Client: The target is a polymerase beta nucleotidyltransferase domain-containing protein from Methanospirillum, and the binder is a nanobody.

Target sequence: MDPQSLKEGILQELSSLPVILPGVFLYGSQAEGVADERSDTDLCLVAGPDLDPAWLQKQAWRHIRADRYDIRIFELLPLFMQIRILSTGILISSPDLYALSEYLYPWWKKWDDQRWYQTPIPGAP

Starting design: QLQLVESGGGLVQAGGSMRLSCAASRNISSSFVGWHRQAPGKQRELVAKIWLRLTDYADSVKGRFTISRDNTKNTVYLQMNSLKVEDTAVYYCAAIGSDDDRLYWGQGTQVTVSS

Co-folded model of the target and the binder:
Amino acid sequence: MDPQSLKEGILQELSSLPVILPGVFLYGSQAEGVADERSDTDLCLVAGPDLDPAWLQKQAWRHIRADRYDIRIFELLPLFMQIRILSTGILISSPDLYALSEYLYPWWKKWDDQRWYQTPIPGAP
Amino acid sequence: QLQLVESGGGLVQAGGSMRLSCAASRNISSSFVGWHRQAPGKQRELVAKIWLRLTDYADSVKGRFTISRDNTKNTVYLQMNSLKVEDTAVYYCAAIGSDDDRLYWGQGTQVTVSS
């Protein structure tokens, strides 16, 4: 499936939710470009400051096809998953990218702090 | 895997301006991207980084350098103004690869600022 058709299908599926989400990330095999025909589409929904994440999880279970989409709620994930999704995922949807960016800034800072000691040592001479 | 190619470097006089480009082999619009530099005999240092609408800079370049992104071209830019001799370095673009949590680096582009 080409990337634009995948994005359009995701947006159509998400339209069944009773809310507009601050952000949606695609991750996993579809984001990595290694998906096969049997791979689920891994989506991470950002609840943001105004939605209860547990409530959003229930809405996703009620409205989203579980046979095609594997839905995670960003705020309910452990930190290492949150950071991996942000660093390797693809942002599919955000109605206010500036508001989303400000909301996610603390996670970006935690990644930076961790990343500095993983940077390759600069070549000698 | 992610490939990054820097361009736009060269010789410029102090006080001048230059723009570097980092072209990516695939979409990096959601990726953590940074510009680094390494001067002869010094350690490589991060000078600017971008993610989504967030940017940050090293103190030594703040107010003079601007990082930006054109997502339609899979390209990140570093606009360098008010250049100083101490900005002379090889400049490298770096970005996070999908799901392997590794930094990928370009080959570098030389910037030389003459007095």

How does the design sit on the target?

Consultant: All structures and binding effects here are computed, not measured. Numbering runs sequentially along each chain, without an antibody scheme.

The site is mostly helical. The binder's CDR2 loop lays Trp51, Leu52, Arg53 and Leu54 across a largely hydrophobic patch including target Leu86, Leu97 and Trp108. Phe32 of CDR1 and Ile96 of CDR3 both meet target Ser87 and Trp111. Salt bridges join binder Lys49 to target Asp112 and binder Asp101 to target Arg115.

Client: Would L54F make the binder better?

Consultant: Probably not; predicted binding is far worse than the start's. Binder Leu54 rests against target Ser101, Tyr105 and Trp108, and with phenylalanine the nanobody cannot be placed reliably. The rigid ring may not fit where leucine does.

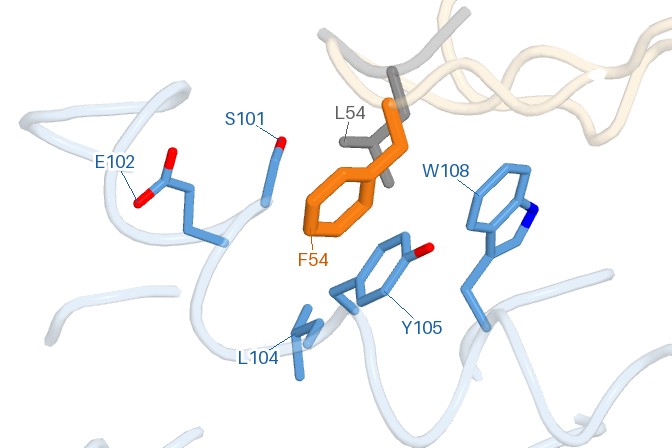
L54F is shown with the old side chain in gray, the new one in orange, and target residues including Ser101, Tyr105 and Trp108 in blue. These views use one predicted model apiece and draw its polar contacts as dashes; the description keeps to bonds found in a majority of the models.

Client: Can the W51V variant out-bind the starting design?

Consultant: No, it is predicted to fall far short. Binder Trp51 spans target Leu86, Leu104 and Trp108, while the valine variant has no convincing bound arrangement. Valine is hydrophobic too, but probably too small to cover that surface.

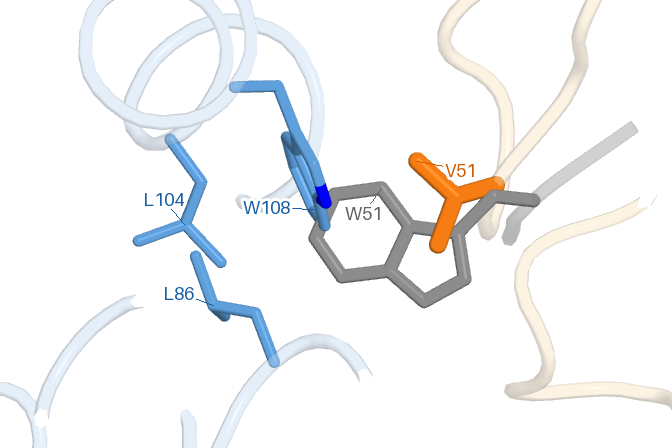
W51V is shown with target Leu86, Leu104 and Trp108.

Client: How does F32R look for binding?

Consultant: Unremarkable, with predicted binding about unchanged, so the start remains the current lead. Binder Phe32 touches target Leu86, Ser87, Trp108 and Trp111. Arginine keeps only Trp111 and adds a salt bridge to target Asp112, though it lies near the target's positive Arg115. The gains and losses may cancel.

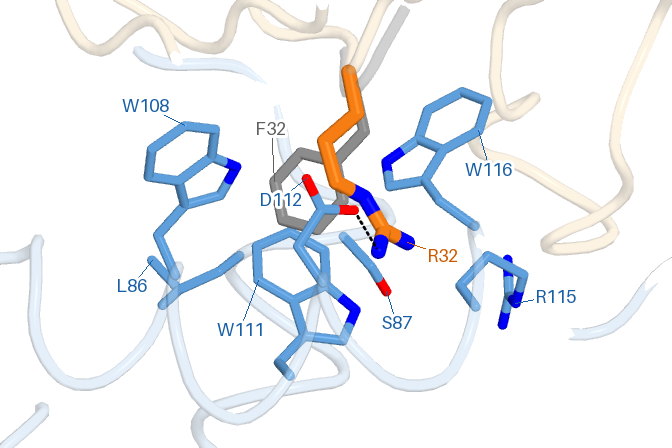
F32R is shown among target Leu86, Trp108, Trp111, Asp112 and Arg115.

Client: If we introduced R26K, should we expect the binder to improve?

Consultant: Yes, improvement is expected, and this variant becomes the current lead. Neither arginine nor lysine holds a lasting target contact at this CDR1 position. Elsewhere, binder Asp56 picks up target Trp108 and binder Trp105 leaves target Thr119, but these shifts do not clearly explain the gain.

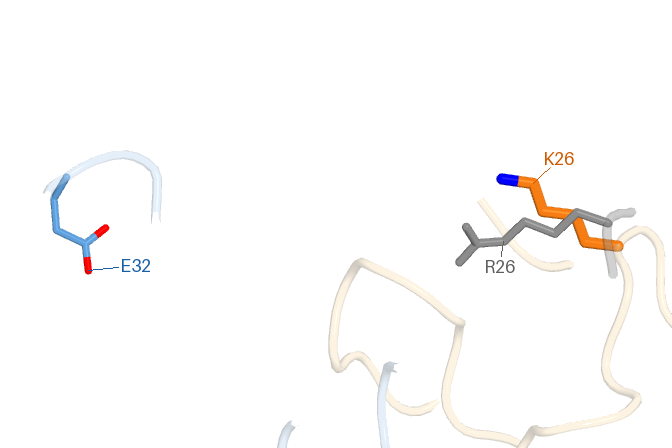
R26K is shown with target Glu32.

Client: Would adding G34W make the binder better?

Consultant: Probably not; it looks far worse than the current lead in the predictions. Binder Gly34, in CDR1, only grazes target Trp116, and tryptophan leaves no dependable model of the complex. Glycine has no side chain, so there may be little room here for a large one.

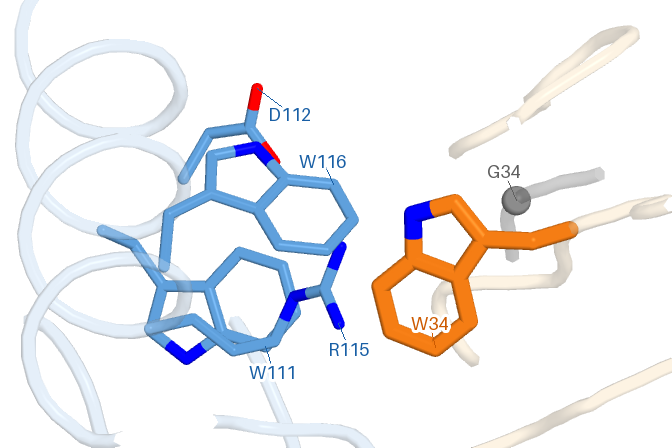
G34W is shown with target Trp111, Asp112, Arg115 and Trp116.

Client: Can the R53T variant out-bind the current lead?

Consultant: Yes, it is predicted to, and R53T is carried forward with R26K. Like binder Arg53, threonine lies against target Leu97 and Tyr98 and hydrogen-bonds through its backbone to target Ser101. Its short side chain adds a hydroxyl hydrogen bond to that serine, a plausible source of the gain.

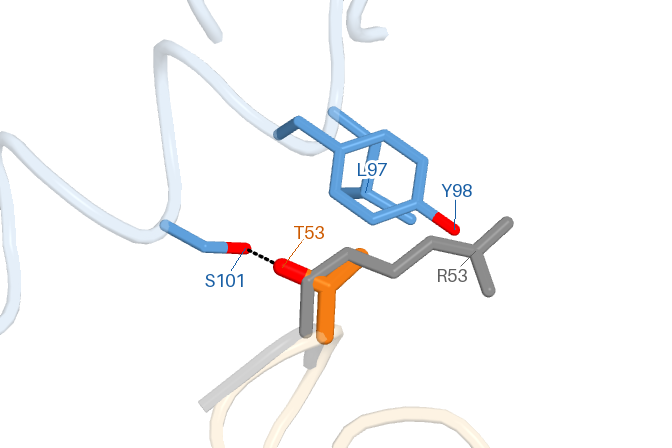
R53T is shown with target Leu97, Tyr98 and Ser101.

Client: How does L52T look for binding?

Consultant: Poor; predicted binding deteriorates sharply from the current lead. Binder Leu52 leans on target Leu97 and Ser101, whereas the threonine variant finds no trustworthy placement. A shorter, more polar side chain probably cannot keep the hydrophobic contact between the leucines.

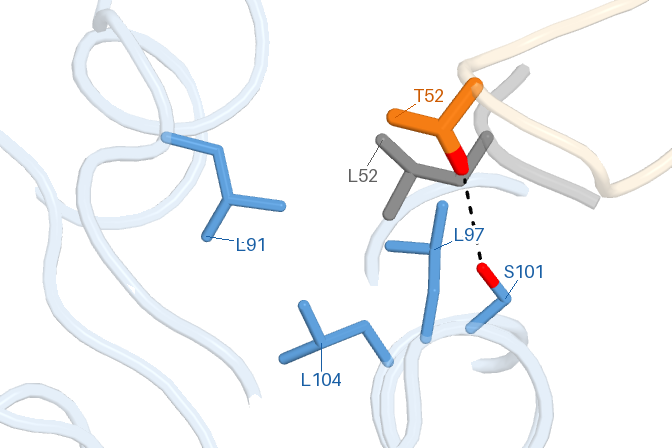
L52T is shown with target Leu91, Leu97, Ser101 and Leu104.

Client: If we introduced T53Y, should we expect the binder to improve?

Consultant: No, expect a decline. Tyrosine keeps the contacts with target Leu97 and Tyr98 and the backbone bond to target Ser101, but gives up threonine's side-chain hydrogen bond, which again suggests that bond is useful. Binder Lys49 also loses its salt bridge to target Asp112, and new framework contacts with target Tyr117 apparently do not compensate.

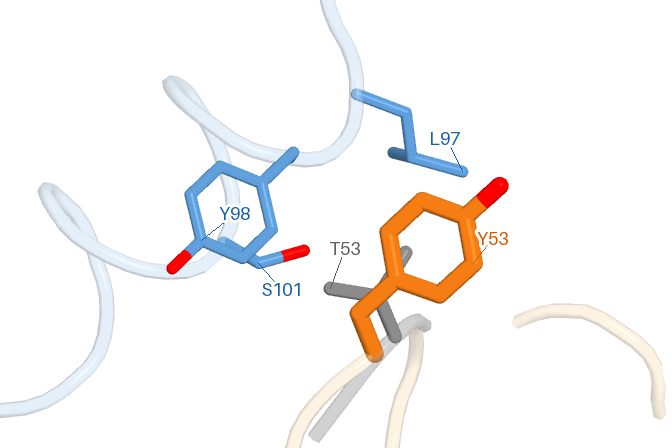
T53Y is shown with target Leu97, Tyr98 and Ser101.

Client: Would F32Y make the binder better?

Consultant: Probably not; modelled binding is far worse. Tyrosine keeps target Trp111 and hydrogen-bonds to target Asp112, but loses phenylalanine's contacts with target Leu86, Ser87 and Trp108. Arginine loses those too and still ties, so perhaps a salt bridge repays the loss where a neutral hydrogen bond cannot.

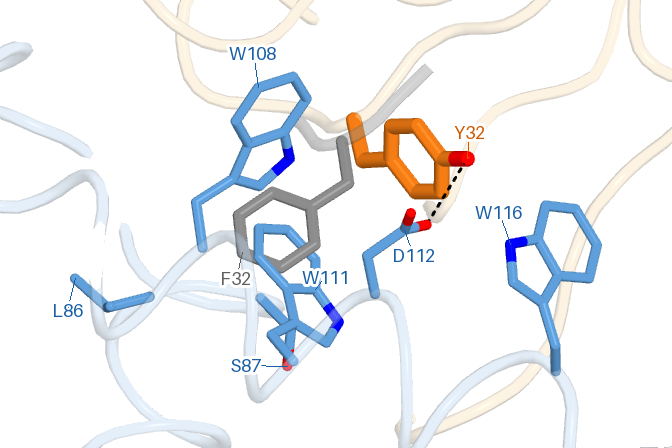
F32Y is shown among target Leu86, Ser87, Trp108, Trp111 and Asp112.

Client: Can the R102K variant out-bind the current lead?

Consultant: No, the prediction is a tie, and the substitution is not kept. Either side chain at this CDR3 position only brushes target Arg115, and the charge is the same. Binder Asp101 gains a salt bridge to target Arg84, without evident benefit.

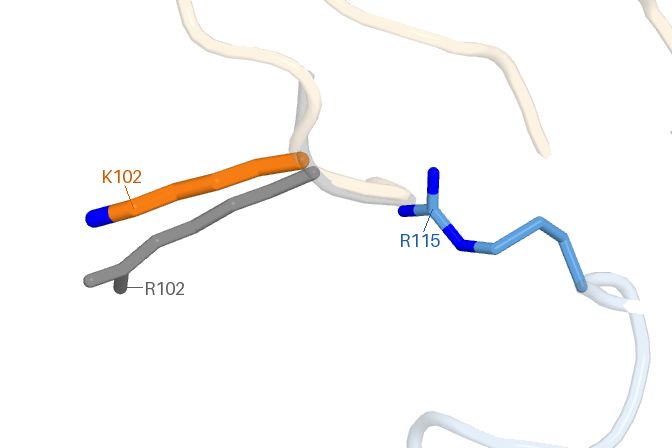
R102K is shown with target Arg115.

Client: How does D101L look for binding?

Consultant: Poor; computed binding drops steeply. In the current lead, binder Asp101 hydrogen-bonds to target Ser87, touches target Thr88 and forms a salt bridge with target Arg115. Leucine keeps a backbone bond to Arg115 and settles against target Arg84, but loses those other interactions. This positive, polar patch seems to need the carboxylate.

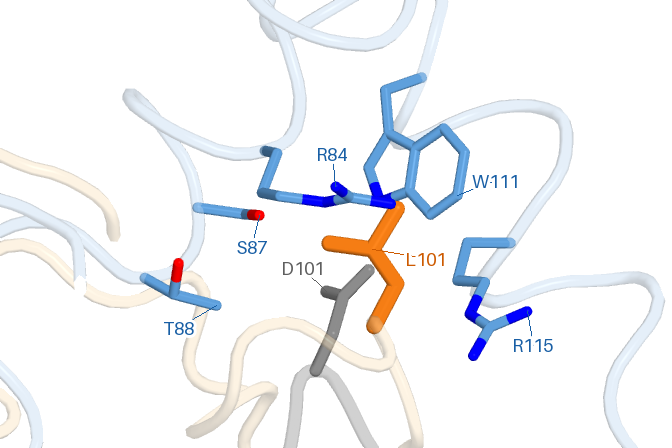
D101L is shown with target Arg84, Ser87, Thr88 and Arg115.

Client: If we introduced W51K, should we expect the binder to improve?

Consultant: No, expect a large decline. No reliable complex emerges once lysine replaces the ring that covers target Leu86, Leu104 and Trp108. Lysine offers more length than valine, but it is narrow and charged, and together the results suggest a need for a broad hydrophobic face.

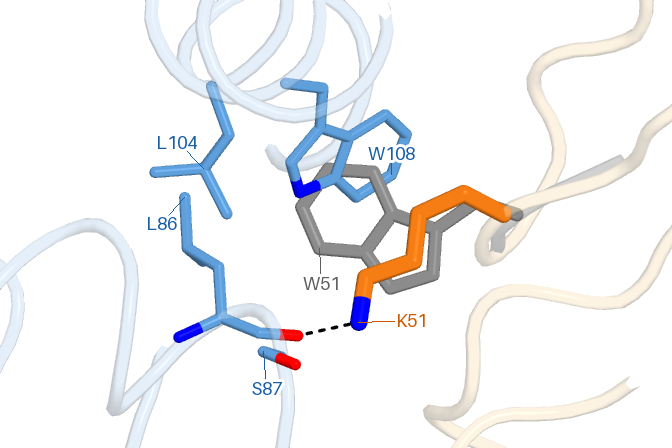
W51K is shown with target Leu86, Ser87, Leu104 and Trp108.

Client: Would L54W make the binder better?

Consultant: Probably not; predicted binding is far worse. Tryptophan keeps leucine's target partners, Ser101, Tyr105 and Trp108, reaches target Glu102 and hydrogen-bonds to the Ser101 backbone. CDR1 gains contacts too, but binder Leu52, Asp99 and Asp101 come away from target Leu97, Glu32 and Thr88, respectively. The bulky ring may shift the whole nanobody, so added local contacts can mislead.

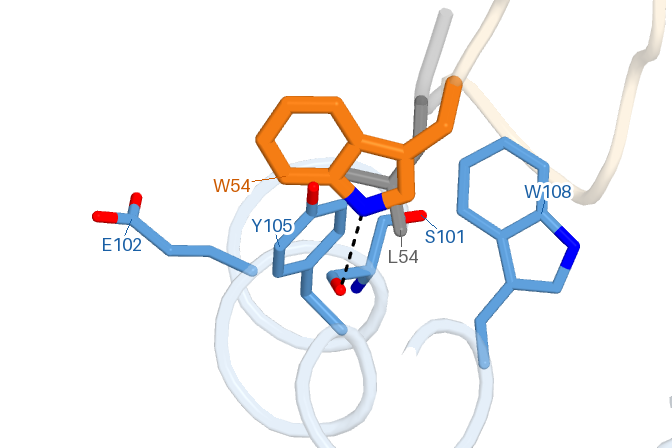
L54W is shown with target Ser101, Glu102, Tyr105 and Trp108.

Client: Can the L52I variant out-bind the current lead?

Consultant: No, it is predicted to fall short. Where leucine sits against target Leu97 and Ser101, isoleucine only skims them and target Leu91. Binder Thr53 loses its backbone bond to Ser101, and binder Lys49 its salt bridge. Isoleucine matches leucine in size but branches nearer the backbone, so shape probably matters here.

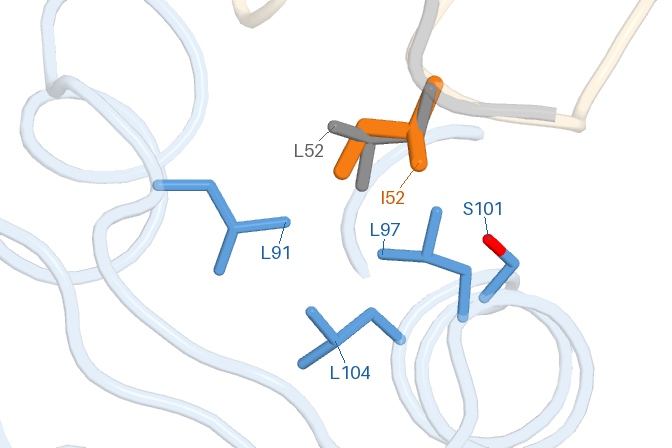
L52I is shown with target Leu91, Leu97, Ser101 and Leu104.

Client: How does F32R look for binding with R26K/R53T in place?

Consultant: Unremarkable again; predicted binding is about level, and Phe32 stays. Arginine keeps target Trp111 but trades target Leu86, Ser87 and Trp108 for Trp116 and a salt bridge, this time to target Asp113. It still lies near target Arg115, whose like charge may limit the benefit.

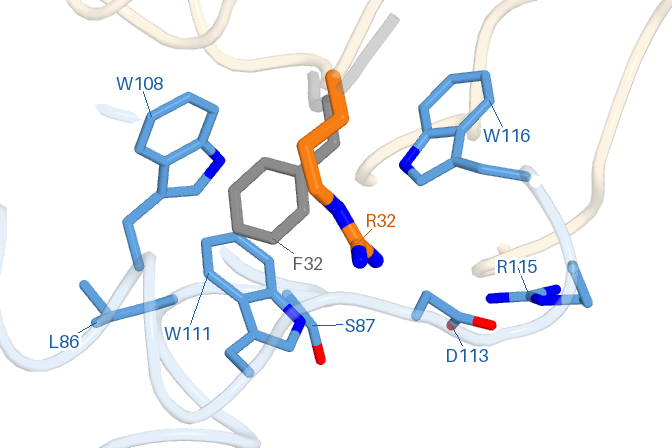
F32R is shown among target Trp108, Trp111, Asp113, Arg115 and Trp116.

Client: If we introduced I50L, should we expect the binder to improve?

Consultant: No, expect no meaningful change, so the current lead stands. Both residues make only glancing contact with target Trp108 from this CDR2 position, and no other contacts change. Branching seems to matter little where a side chain is so lightly engaged.

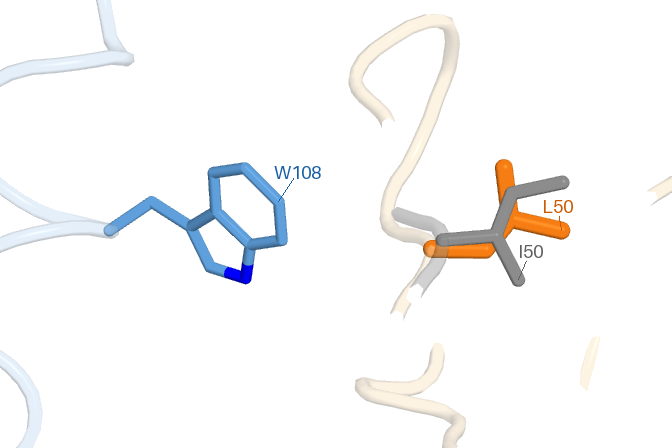
I50L is shown with target Trp108.

Client: Would L54F make the R26K/R53T binder better?

Consultant: Probably not; the prediction is far worse, just as on the starting design. Leucine's fit against target Ser101, Tyr105 and Trp108 again gives way to an uncertain placement. Taken with L54W, this suggests the spot tolerates aromatic bulk poorly.

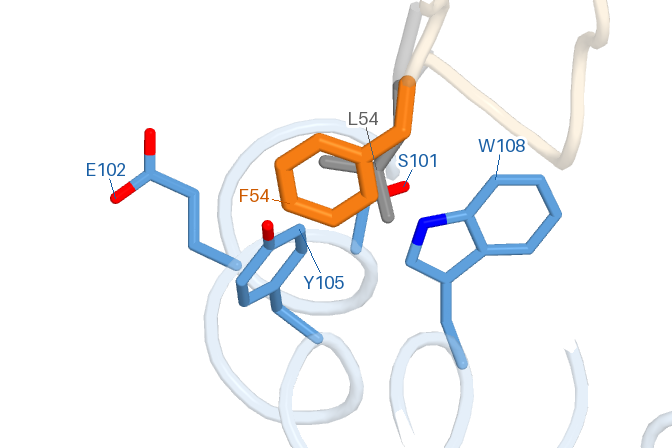
L54F is shown with target Ser101, Glu102, Tyr105 and Trp108.

Client: Can the D99F variant out-bind the current lead?

Consultant: Yes, it is predicted to, and it becomes the current lead. Binder Asp99, in CDR3, lies against target Glu32, putting negative charges together. Phenylalanine keeps the contact without the charge, which may relieve repulsion. Other shifts could contribute: binder Arg44 and Leu46 engage target Tyr117, and binder Lys49 switches its salt bridge from target Asp112 to Asp113.

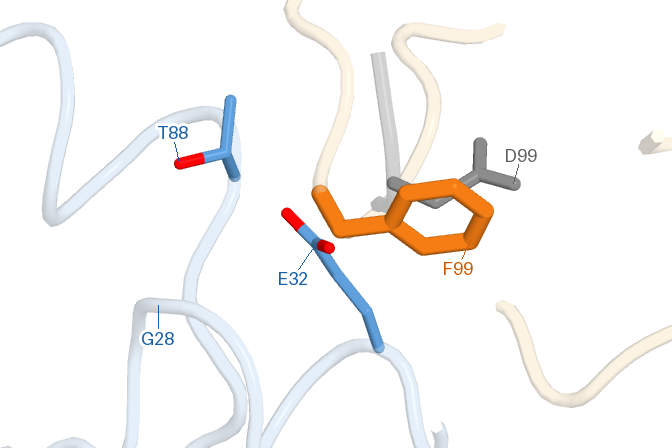
D99F is shown with target Gly28, Glu32 and Thr88.

Client: Which design is best overall?

Consultant: The R26K/R53T/D99F variant. It is predicted to bind far better than the start, and its interface is modelled with confidence.

Its sequence is: QLQLVESGGGLVQAGGSMRLSCAASKNISSSFVGWHRQAPGKQRELVAKIWLTLTDYADSVKGRFTISRDNTKNTVYLQMNSLKVEDTAVYYCAAIGSFDDRLYWGQGTQVTVSS

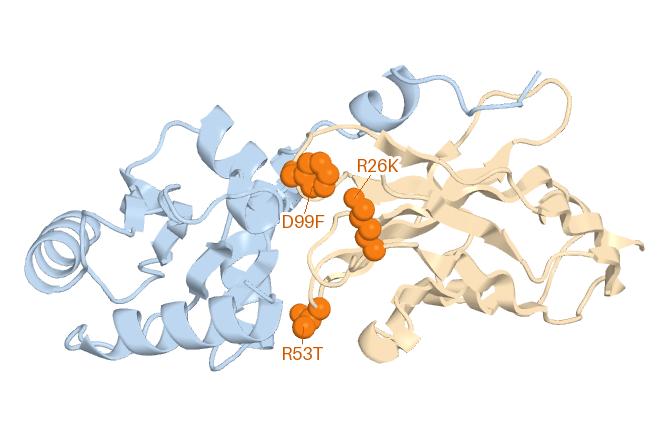
The whole complex is shown with the target in pale blue, the binder in pale orange and the R26K/R53T/D99F side chains as orange spheres.

Client: What does this target want from a binder?

Consultant: The predictions favor a closely fitted hydrophobic CDR2: the broad ring of Trp51 over target Leu86, Leu104 and Trp108, Leu52 against target Leu97, and Leu54 against target Tyr105 and Trp108. Between the binder's leucines, position 53 does best with threonine, whose hydroxyl reaches target Ser101.

Around that core, they favor binder Asp101 facing target Arg84 and Arg115, and phenylalanine over aspartate at binder position 99, beside target Glu32. Binder position 32 accepts phenylalanine or arginine. Lysine is preferred at binder position 26 for unclear reasons, and conservative swaps at 50 and 102 make little difference.

On the binder, the predictions argue against a small or charged residue at 51, side chains that branch near the backbone at 52, aromatic rings at 54, tyrosine at 32 or 53, tryptophan in place of Gly34, and a hydrophobic replacement for Asp101.